Biochemist: The target is Mth938-like domain-containing protein from Gammaproteobacteria bacterium, and the binder is a minibinder of 86 residues.

Target sequence: MKMALDDTGGRNVITAYEPGRVTVRERVFERSVIILPTTLHADWRVTDTRALRASDFGPLLEKPPEVVILGSGDAQLFPNPSVMTTLMDLGVGIEVMDNAAACRTYNILLAEDRHVALALIFAADAESIDPGP

Starting binder, the first reference: MERRSRNLKEFFREFFDELMKLAKKAGLEDLLISMRAAMIRAMLEGKDDEEMRKIVLPSLEFKRDYFKKVNSEIAELIEEYIEKLR

Folding the sequences together gives this model.
Amino acid sequence: MKMALDDTGGRNVITAYEPGRVTVRERVFERSVIILPTTLHADWRVTDTRALRASDFGPLLEKPPEVVILGSGDAQLFPNPSVMTTLMDLGVGIEVMDNAAACRTYNILLAEDRHVALALIFAADAESIDPGP
Amino acid sequence: MERRSRNLKEFFREFFDELMKLAKKAGLEDLLISMRAAMIRAMLEGKDDEEMRKIVLPSLEFKRDYFKKVNSEIAELIEEYIEKLR
């Protein structure tokens, strides 16, 4: 028996994206997620870019990536500058774009063998635009 | 005199090349490498020059402000290119 195949096929490439849904290899995620080349954090609870805090990137601090690509949802929306400044002060580059573009950018950097993190924000409550009963 | 007679794609390529030279000199390349991908995204997905500007300017403005206190040569280069885009 051999384990070598895991090493060559284990990287978390984005294979599909649509609003509210990302497919990482064969796995589907419908909630905010941080994706790294060989690990991921599916319990990331950020649902609003405007409320993002530097501490929300705590999962990354043990083994910081070279760069975070922040997907801010369906449109490019910059978080509080202090969040981005805190990451850059720790030596972590950051770029902000909509989720679809973030997925493509992450795949490009992954293919260049970068230690890149993709942080995708999905809104928690799609019904909030129509809160009526 | 035309502010700009050449393709924005060539403009961004030249900017990225100059930026990365300064970043390498300062040991800050990792902080700026992601802009390469953002610029490629703008060039591939921008429908016209104005859309490409909208995609890139917010990132440039943040980076310019950050580098004002970290590396003045990088900040000055970014400011120069922001002004050329406007």

Structural biologist: Every structure and every binding effect discussed here is a computer prediction; none of these binders has been made or tested in the lab.

Biochemist: The first step combines two mutations, I33D and S59Y. In the reference, binder I33 on helix 2 only grazes target R114, while binder S59 on helix 3 hydrogen-bonds to target E95. What happens?

Structural biologist: Computed binding goes down sharply, so the reference stays. The binder settles into a different pose, where D33 forms a salt bridge with target R104 but Y59 has no lasting contact. One plausible reason is that bulky tyrosine cannot take the place of small serine beside E95, though the pair can't be separated.

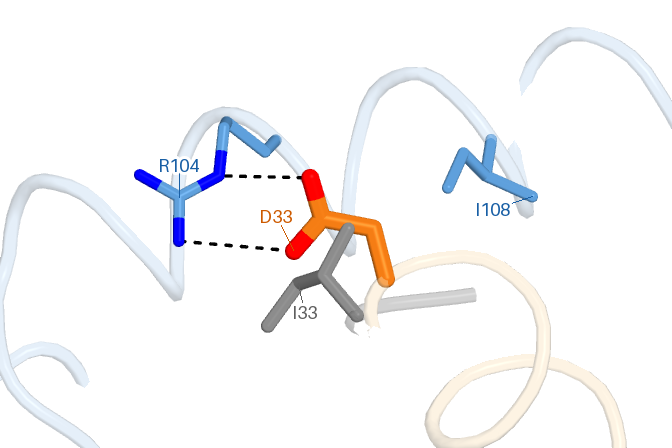
Close-up of I33D, with the old binder laid onto the new pose, the old side chain gray, the new one orange, and target residues R104 and I108 blue. Dashes in these pictures mark polar contacts in a single prediction; a bond that most other predictions lack is treated as absent in the text.

Biochemist: From the same reference, the next step is L31F with P58R. Binder L31, on helix 2, sits against target M88, G91 and V92. Binder P58, on helix 3, covers target F78.

Structural biologist: This one underperforms the reference by a wide margin in silico and is dropped. R58 still covers F78, but F31 loses all of leucine's contacts. Elsewhere, binder R41 gives up its salt bridge with target D98. The larger aromatic ring probably fits poorly where leucine sat, but R58 may share the blame.

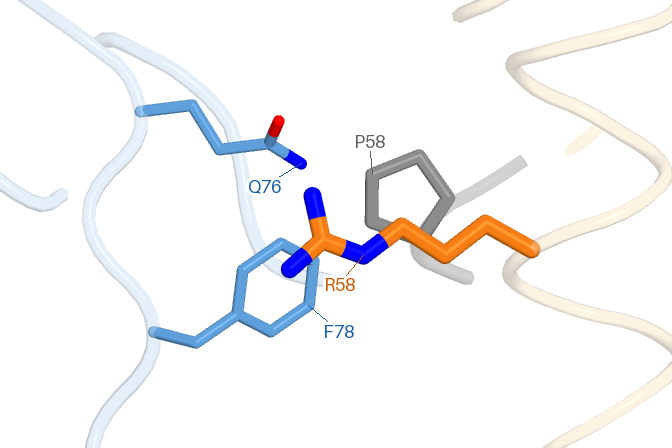
Close-up of P58R, with target residues Q76 and F78.

Biochemist: Now R41E and Y66R, again on the starting design. Binder R41 pairs with target D98 and lies along A101. Binder Y66, on helix 3, rests on target T85 and M88 and hydrogen-bonds to D89 and to the backbone of M88 and D89.

Structural biologist: Predicted affinity decreases greatly, and the reference is unchanged. The model can't place this binder reliably, so there are no new contacts to interpret. Chemically, E41 would bring a negative charge towards D98 where there had been a positive one, which may contribute.

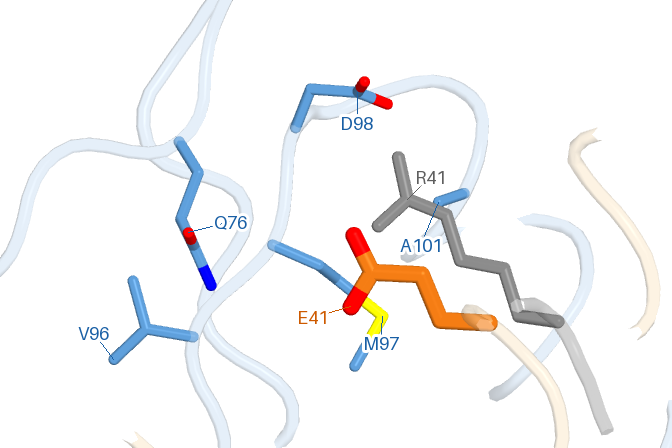
Close-up of R41E, with target residues Q76, V96, M97, D98 and A101.

Biochemist: Y66 changes again in the next step, this time to methionine: E29D plus Y66M. Binder E29 has no lasting contact with the target in the reference.

Structural biologist: Computed binding goes down, though less drastically, and the mutations are not kept. D29 is as idle as E29 was. M66 reaches target M84 and M88, but its side chain makes none of tyrosine's hydrogen bonds around M88 and D89. That loss of polar contact is the likeliest reason.

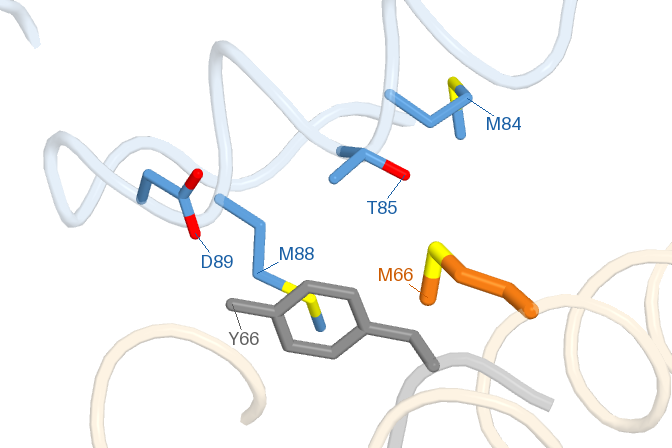
Close-up of Y66M, with target residues M84, T85, M88 and D89.

Biochemist: Next come A38R and K63A. Binder A38 only brushes target E95. Binder K63 forms a salt bridge with that same E95, hydrogen-bonds to the backbone of I94, and lies over M88.

Structural biologist: The double mutant underperforms the reference in silico and is set aside. R38 gains a salt bridge with E95 and hydrogen bonds to Q76 and the backbone of V96, while A63 touches nothing steadily. The new arginine apparently doesn't make up for the missing lysine.

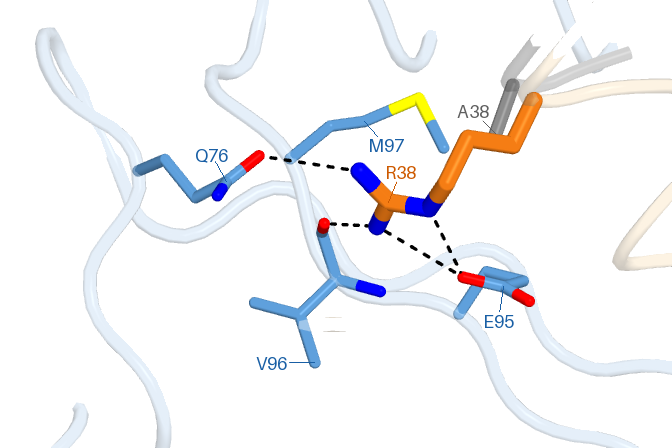
Close-up of A38R, with target residues Q76, E95, V96 and M97.

Biochemist: L31F returns in the next step, now with F62L. Binder F62, on helix 3, sits against target M84 and M88.

Structural biologist: Predicted affinity decreases, and the reference holds. F31 again has no lasting contact, and L62 keeps M84 but loses M88. Leucine is smaller than phenylalanine and probably covers less of this greasy patch, though either mutation could be responsible.

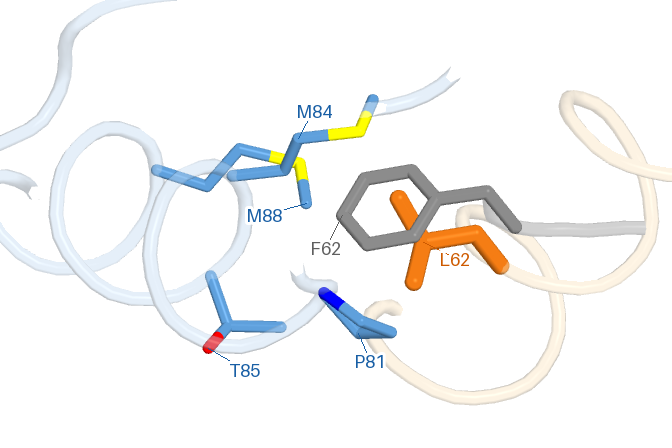
Close-up of F62L, with target residues P81, M84, T85 and M88.

Biochemist: What if F62L is paired with A37S instead? Binder A37 just grazes target T105.

Structural biologist: A steep drop in computed binding, so neither mutation is carried forward. The predicted placement is too uncertain to read contacts from, and the contacts therefore can't explain the result.

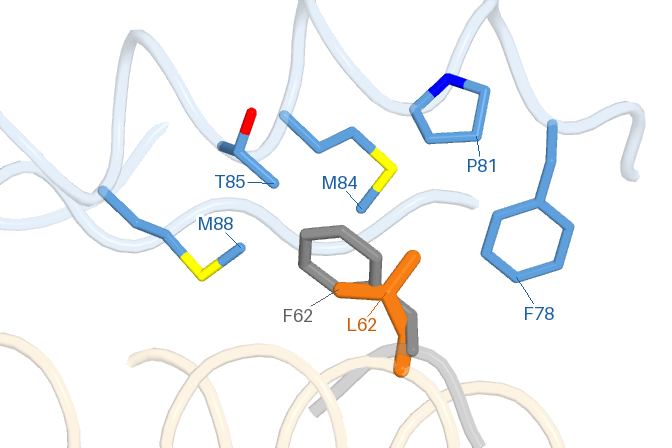
Close-up of F62L, with target residues F78, P81, M84, T85 and M88.

Biochemist: The next step is L31H with K63L. In the reference, L31 lies against target M88, G91 and V92, and K63 bridges to E95.

Structural biologist: Computed binding goes down, and the reference remains. H31 hydrogen-bonds to the backbone of M88 but no longer covers G91 or V92. L63 merely skims M88. Since leucine carries no charge, it can't pair with E95, a likely part of the cost.

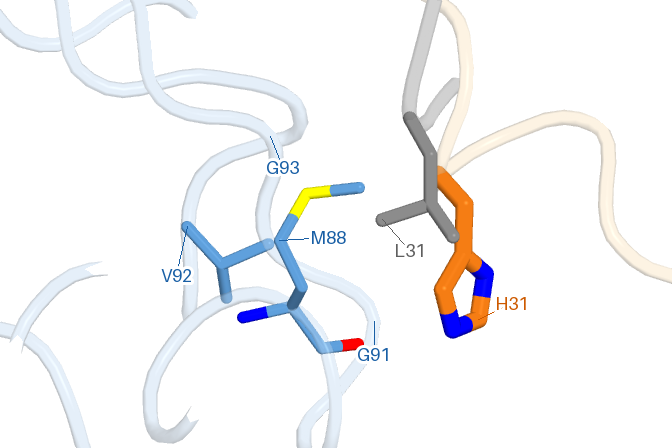
Close-up of L31H, with target residues M88, G91, V92 and G93.

Biochemist: Now D30P and A38S. Binder D30, on helix 2, places a negative charge near target E66, which is also negative. A38 only brushes E95.

Structural biologist: Predicted affinity is essentially level, so the reference is retained. P30 removes the charge clash but only skims E66, V67, G91 and G93, while S38 sits closer against E95. The contacts don't show why these changes amount to so little.

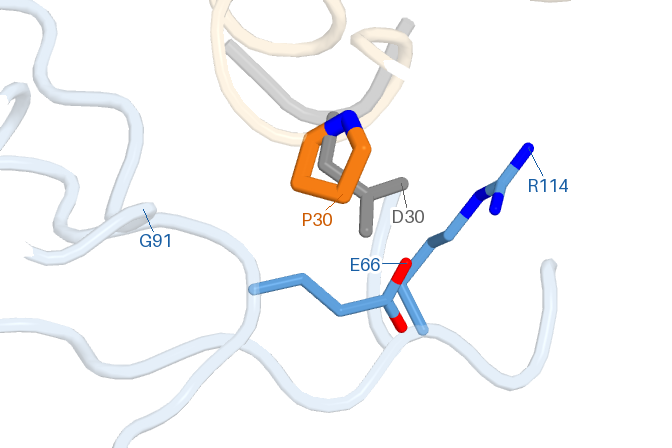
Close-up of D30P, with target residues E66, G91 and R114.

Biochemist: Then L31Q joins F62L, replacing binder residues that sit on target M88, G91 and V92, and on M84 and M88.

Structural biologist: It falls far below the reference in silico and is discarded. Q31 hydrogen-bonds to the backbone of M88 and touches M88 and G91. L62 touches F78 and M84 but loses M88. Polar glutamine may suit this greasy spot less well than leucine, yet the contacts alone don't explain so large a drop.

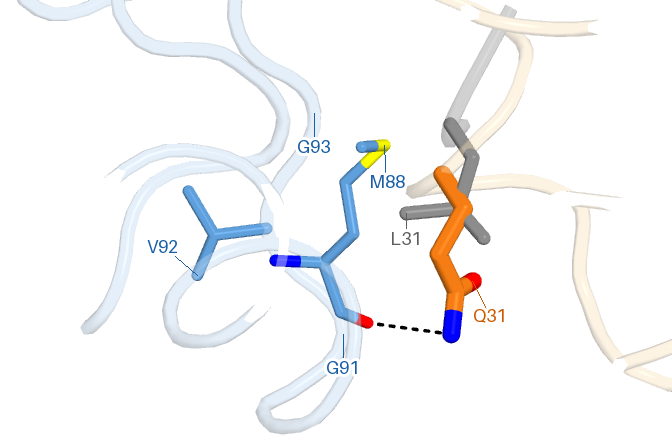
Close-up of L31Q, with target residues M88, G91, V92 and G93.

Biochemist: The next step tries a tryptophan, L31W, along with A38V. The old residues are the same leucine over M88, G91 and V92 and the same alanine near E95.

Structural biologist: Computed binding barely moves, and the reference stays put. W31 finds no lasting contact, while V38 rests on E95. Binder I33 now reaches target E66 and L109, but K63 loses its hydrogen bond to the backbone of I94. Gains and losses may simply offset each other.

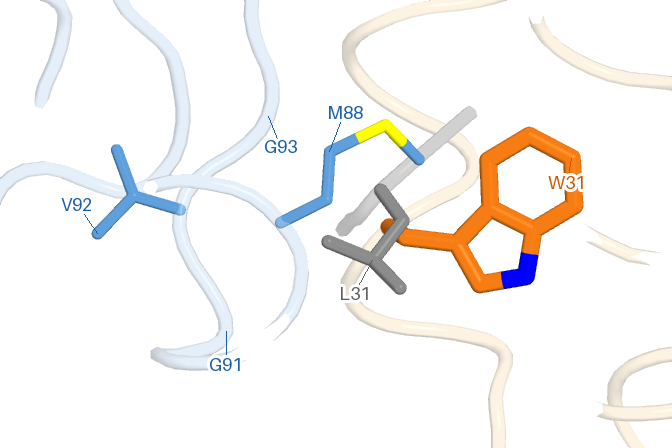
Close-up of L31W, with target residues M88, G91, V92 and G93.

Biochemist: Still from the starting design, the step is D30N with M35G. D30 sits near like-charged E66, and binder M35 only brushes E95.

Structural biologist: Computed binding goes up, and this double mutant becomes the new reference. N30 and G35 themselves touch the target only lightly. The pose shifts: the backbone of binder A42 hydrogen-bonds to R104 and M43 meets M97, while R41 loses D98 and S59 loses E95. Removing the charge clash may help, but D30P removed it too without a gain, so the shift or M35G may matter more.

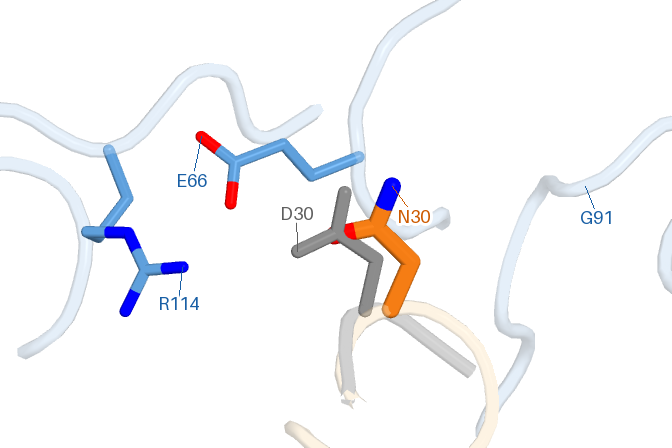
Close-up of D30N, with target residues E66, G91 and R114.

Biochemist: On that new reference, S34K and F67M. Binder S34 hydrogen-bonds to target E95 and rests on it, and F67 lies over M88.

Structural biologist: Predicted affinity decreases greatly, so the N30 and G35 design remains the reference. K34 leaves E95 and ends up against R114, its backbone hydrogen-bonding there, and M67 only skims M88. Placing a lysine beside an arginine is probably unfavorable, since both are positive.

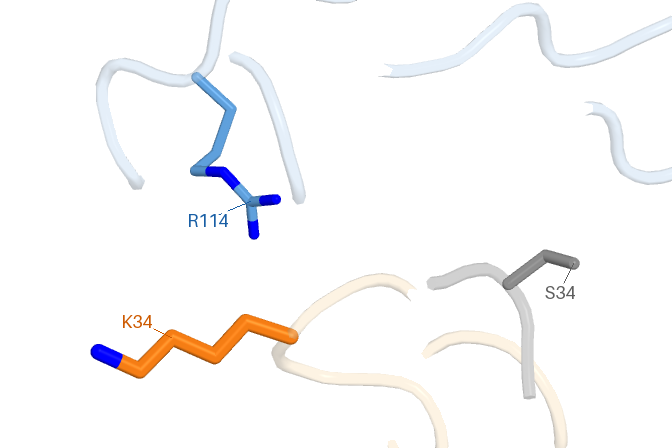
Close-up of S34K, with the old binder laid onto the new pose and target residue R114.

Biochemist: Next, L31N and E45T. L31 still covers M88, G91 and V92, and binder E45 forms a salt bridge with target R104.

Structural biologist: This pair underperforms badly in silico and is rejected. N31 only grazes M88 and G93, and T45 only grazes A101. Uncharged threonine can't replace the salt bridge, a likely contributor alongside the lost leucine contacts.

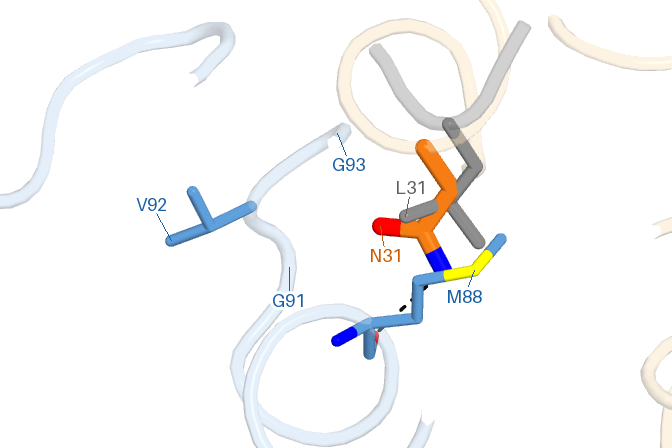
Close-up of L31N, with target residues M88, G91, V92 and G93.

Biochemist: R36S and K63L are next. Binder R36 pairs with target E112, though it also sits near positive R114. K63 pairs with E95 and hydrogen-bonds to the backbone of I94.

Structural biologist: Computed binding goes down, and the reference is kept. S36 touches nothing steadily, and L63 lies on M88 instead. Two salt bridges vanish together, which probably explains the loss without dividing it between them.

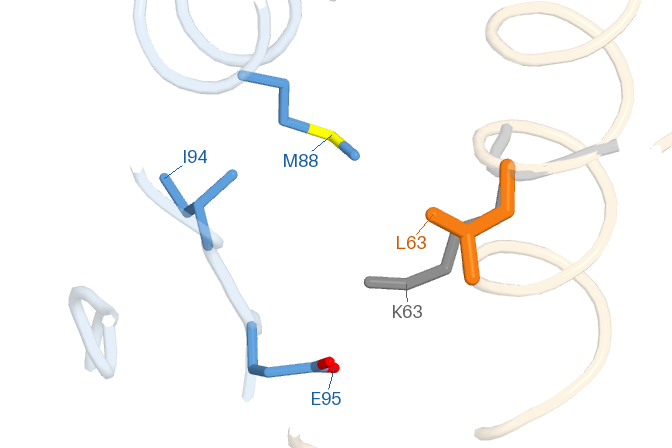
Close-up of K63L, with target residues M88, I94 and E95.

Biochemist: The next step is S5D with S34G. Binder S5, on helix 1, has no lasting target contact, while S34 hydrogen-bonds to E95 and rests on it.

Structural biologist: It outperforms the reference in silico and replaces it. D5 still makes no lasting contact. G34 lightly touches V67, I69, E95, T105 and L109, and the backbone of neighboring G35 now hydrogen-bonds to E95. E29 also gains a salt bridge with R114. Having no side chain at 34 may allow a closer approach, but S5D can't be ruled out as a contributor.

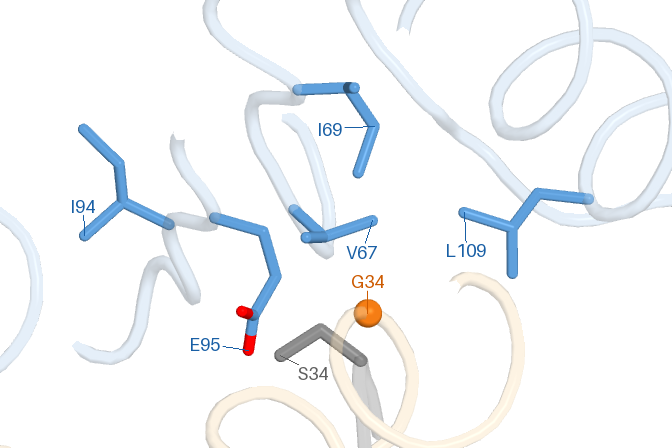
Close-up of S34G, with target residues V67, I69, I94, E95 and L109.

Biochemist: So which design is the overall best?

Structural biologist: That last one, carrying S5D, D30N, S34G and M35G. Its computed binding is far above the starting design's.

Best design: MERRDRNLKEFFREFFDELMKLAKKAGLENLLIGGRAAMIRAMLEGKDDEEMRKIVLPSLEFKRDYFKKVNSEIAELIEEYIEKLR

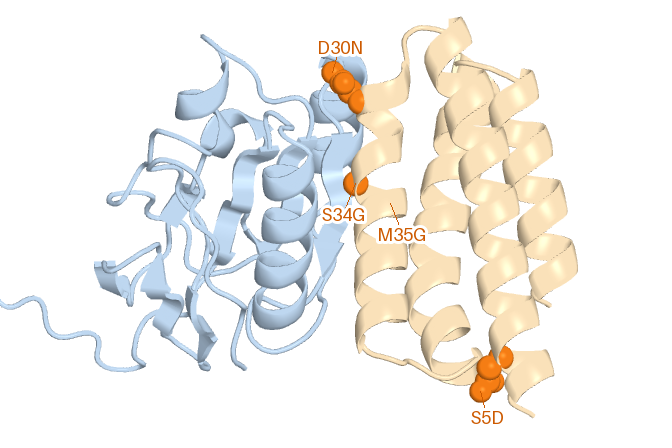
The whole final complex, with the target pale blue, the binder pale orange, and the side chains that differ from the start shown as orange spheres.

Biochemist: What does this target want from a binder?

Structural biologist: The predictions favor greasy side chains over target M88 and its neighbors: leucine at binder position 31 and phenylalanine at 62. No replacement tried at either improves binding, though L31W with A38V is level. Y66 combines an aromatic ring with hydrogen bonds around M88 and D89, and both replacements coincide with losses.

Charge should complement the target: K63 facing E95, R36 facing E112, and E45 facing R104. Steps removing these pairs all lose, but always as double mutations, so each one's share is unknown. Avoid a positive side chain at 34, where lysine lands beside R114.

Close to the target, at 34 and 35, glycine appears in both improved designs, and asparagine at 30 avoids the charge clash with E66. Those benefits, too, belong to pairs of mutations, so they are leads rather than rules.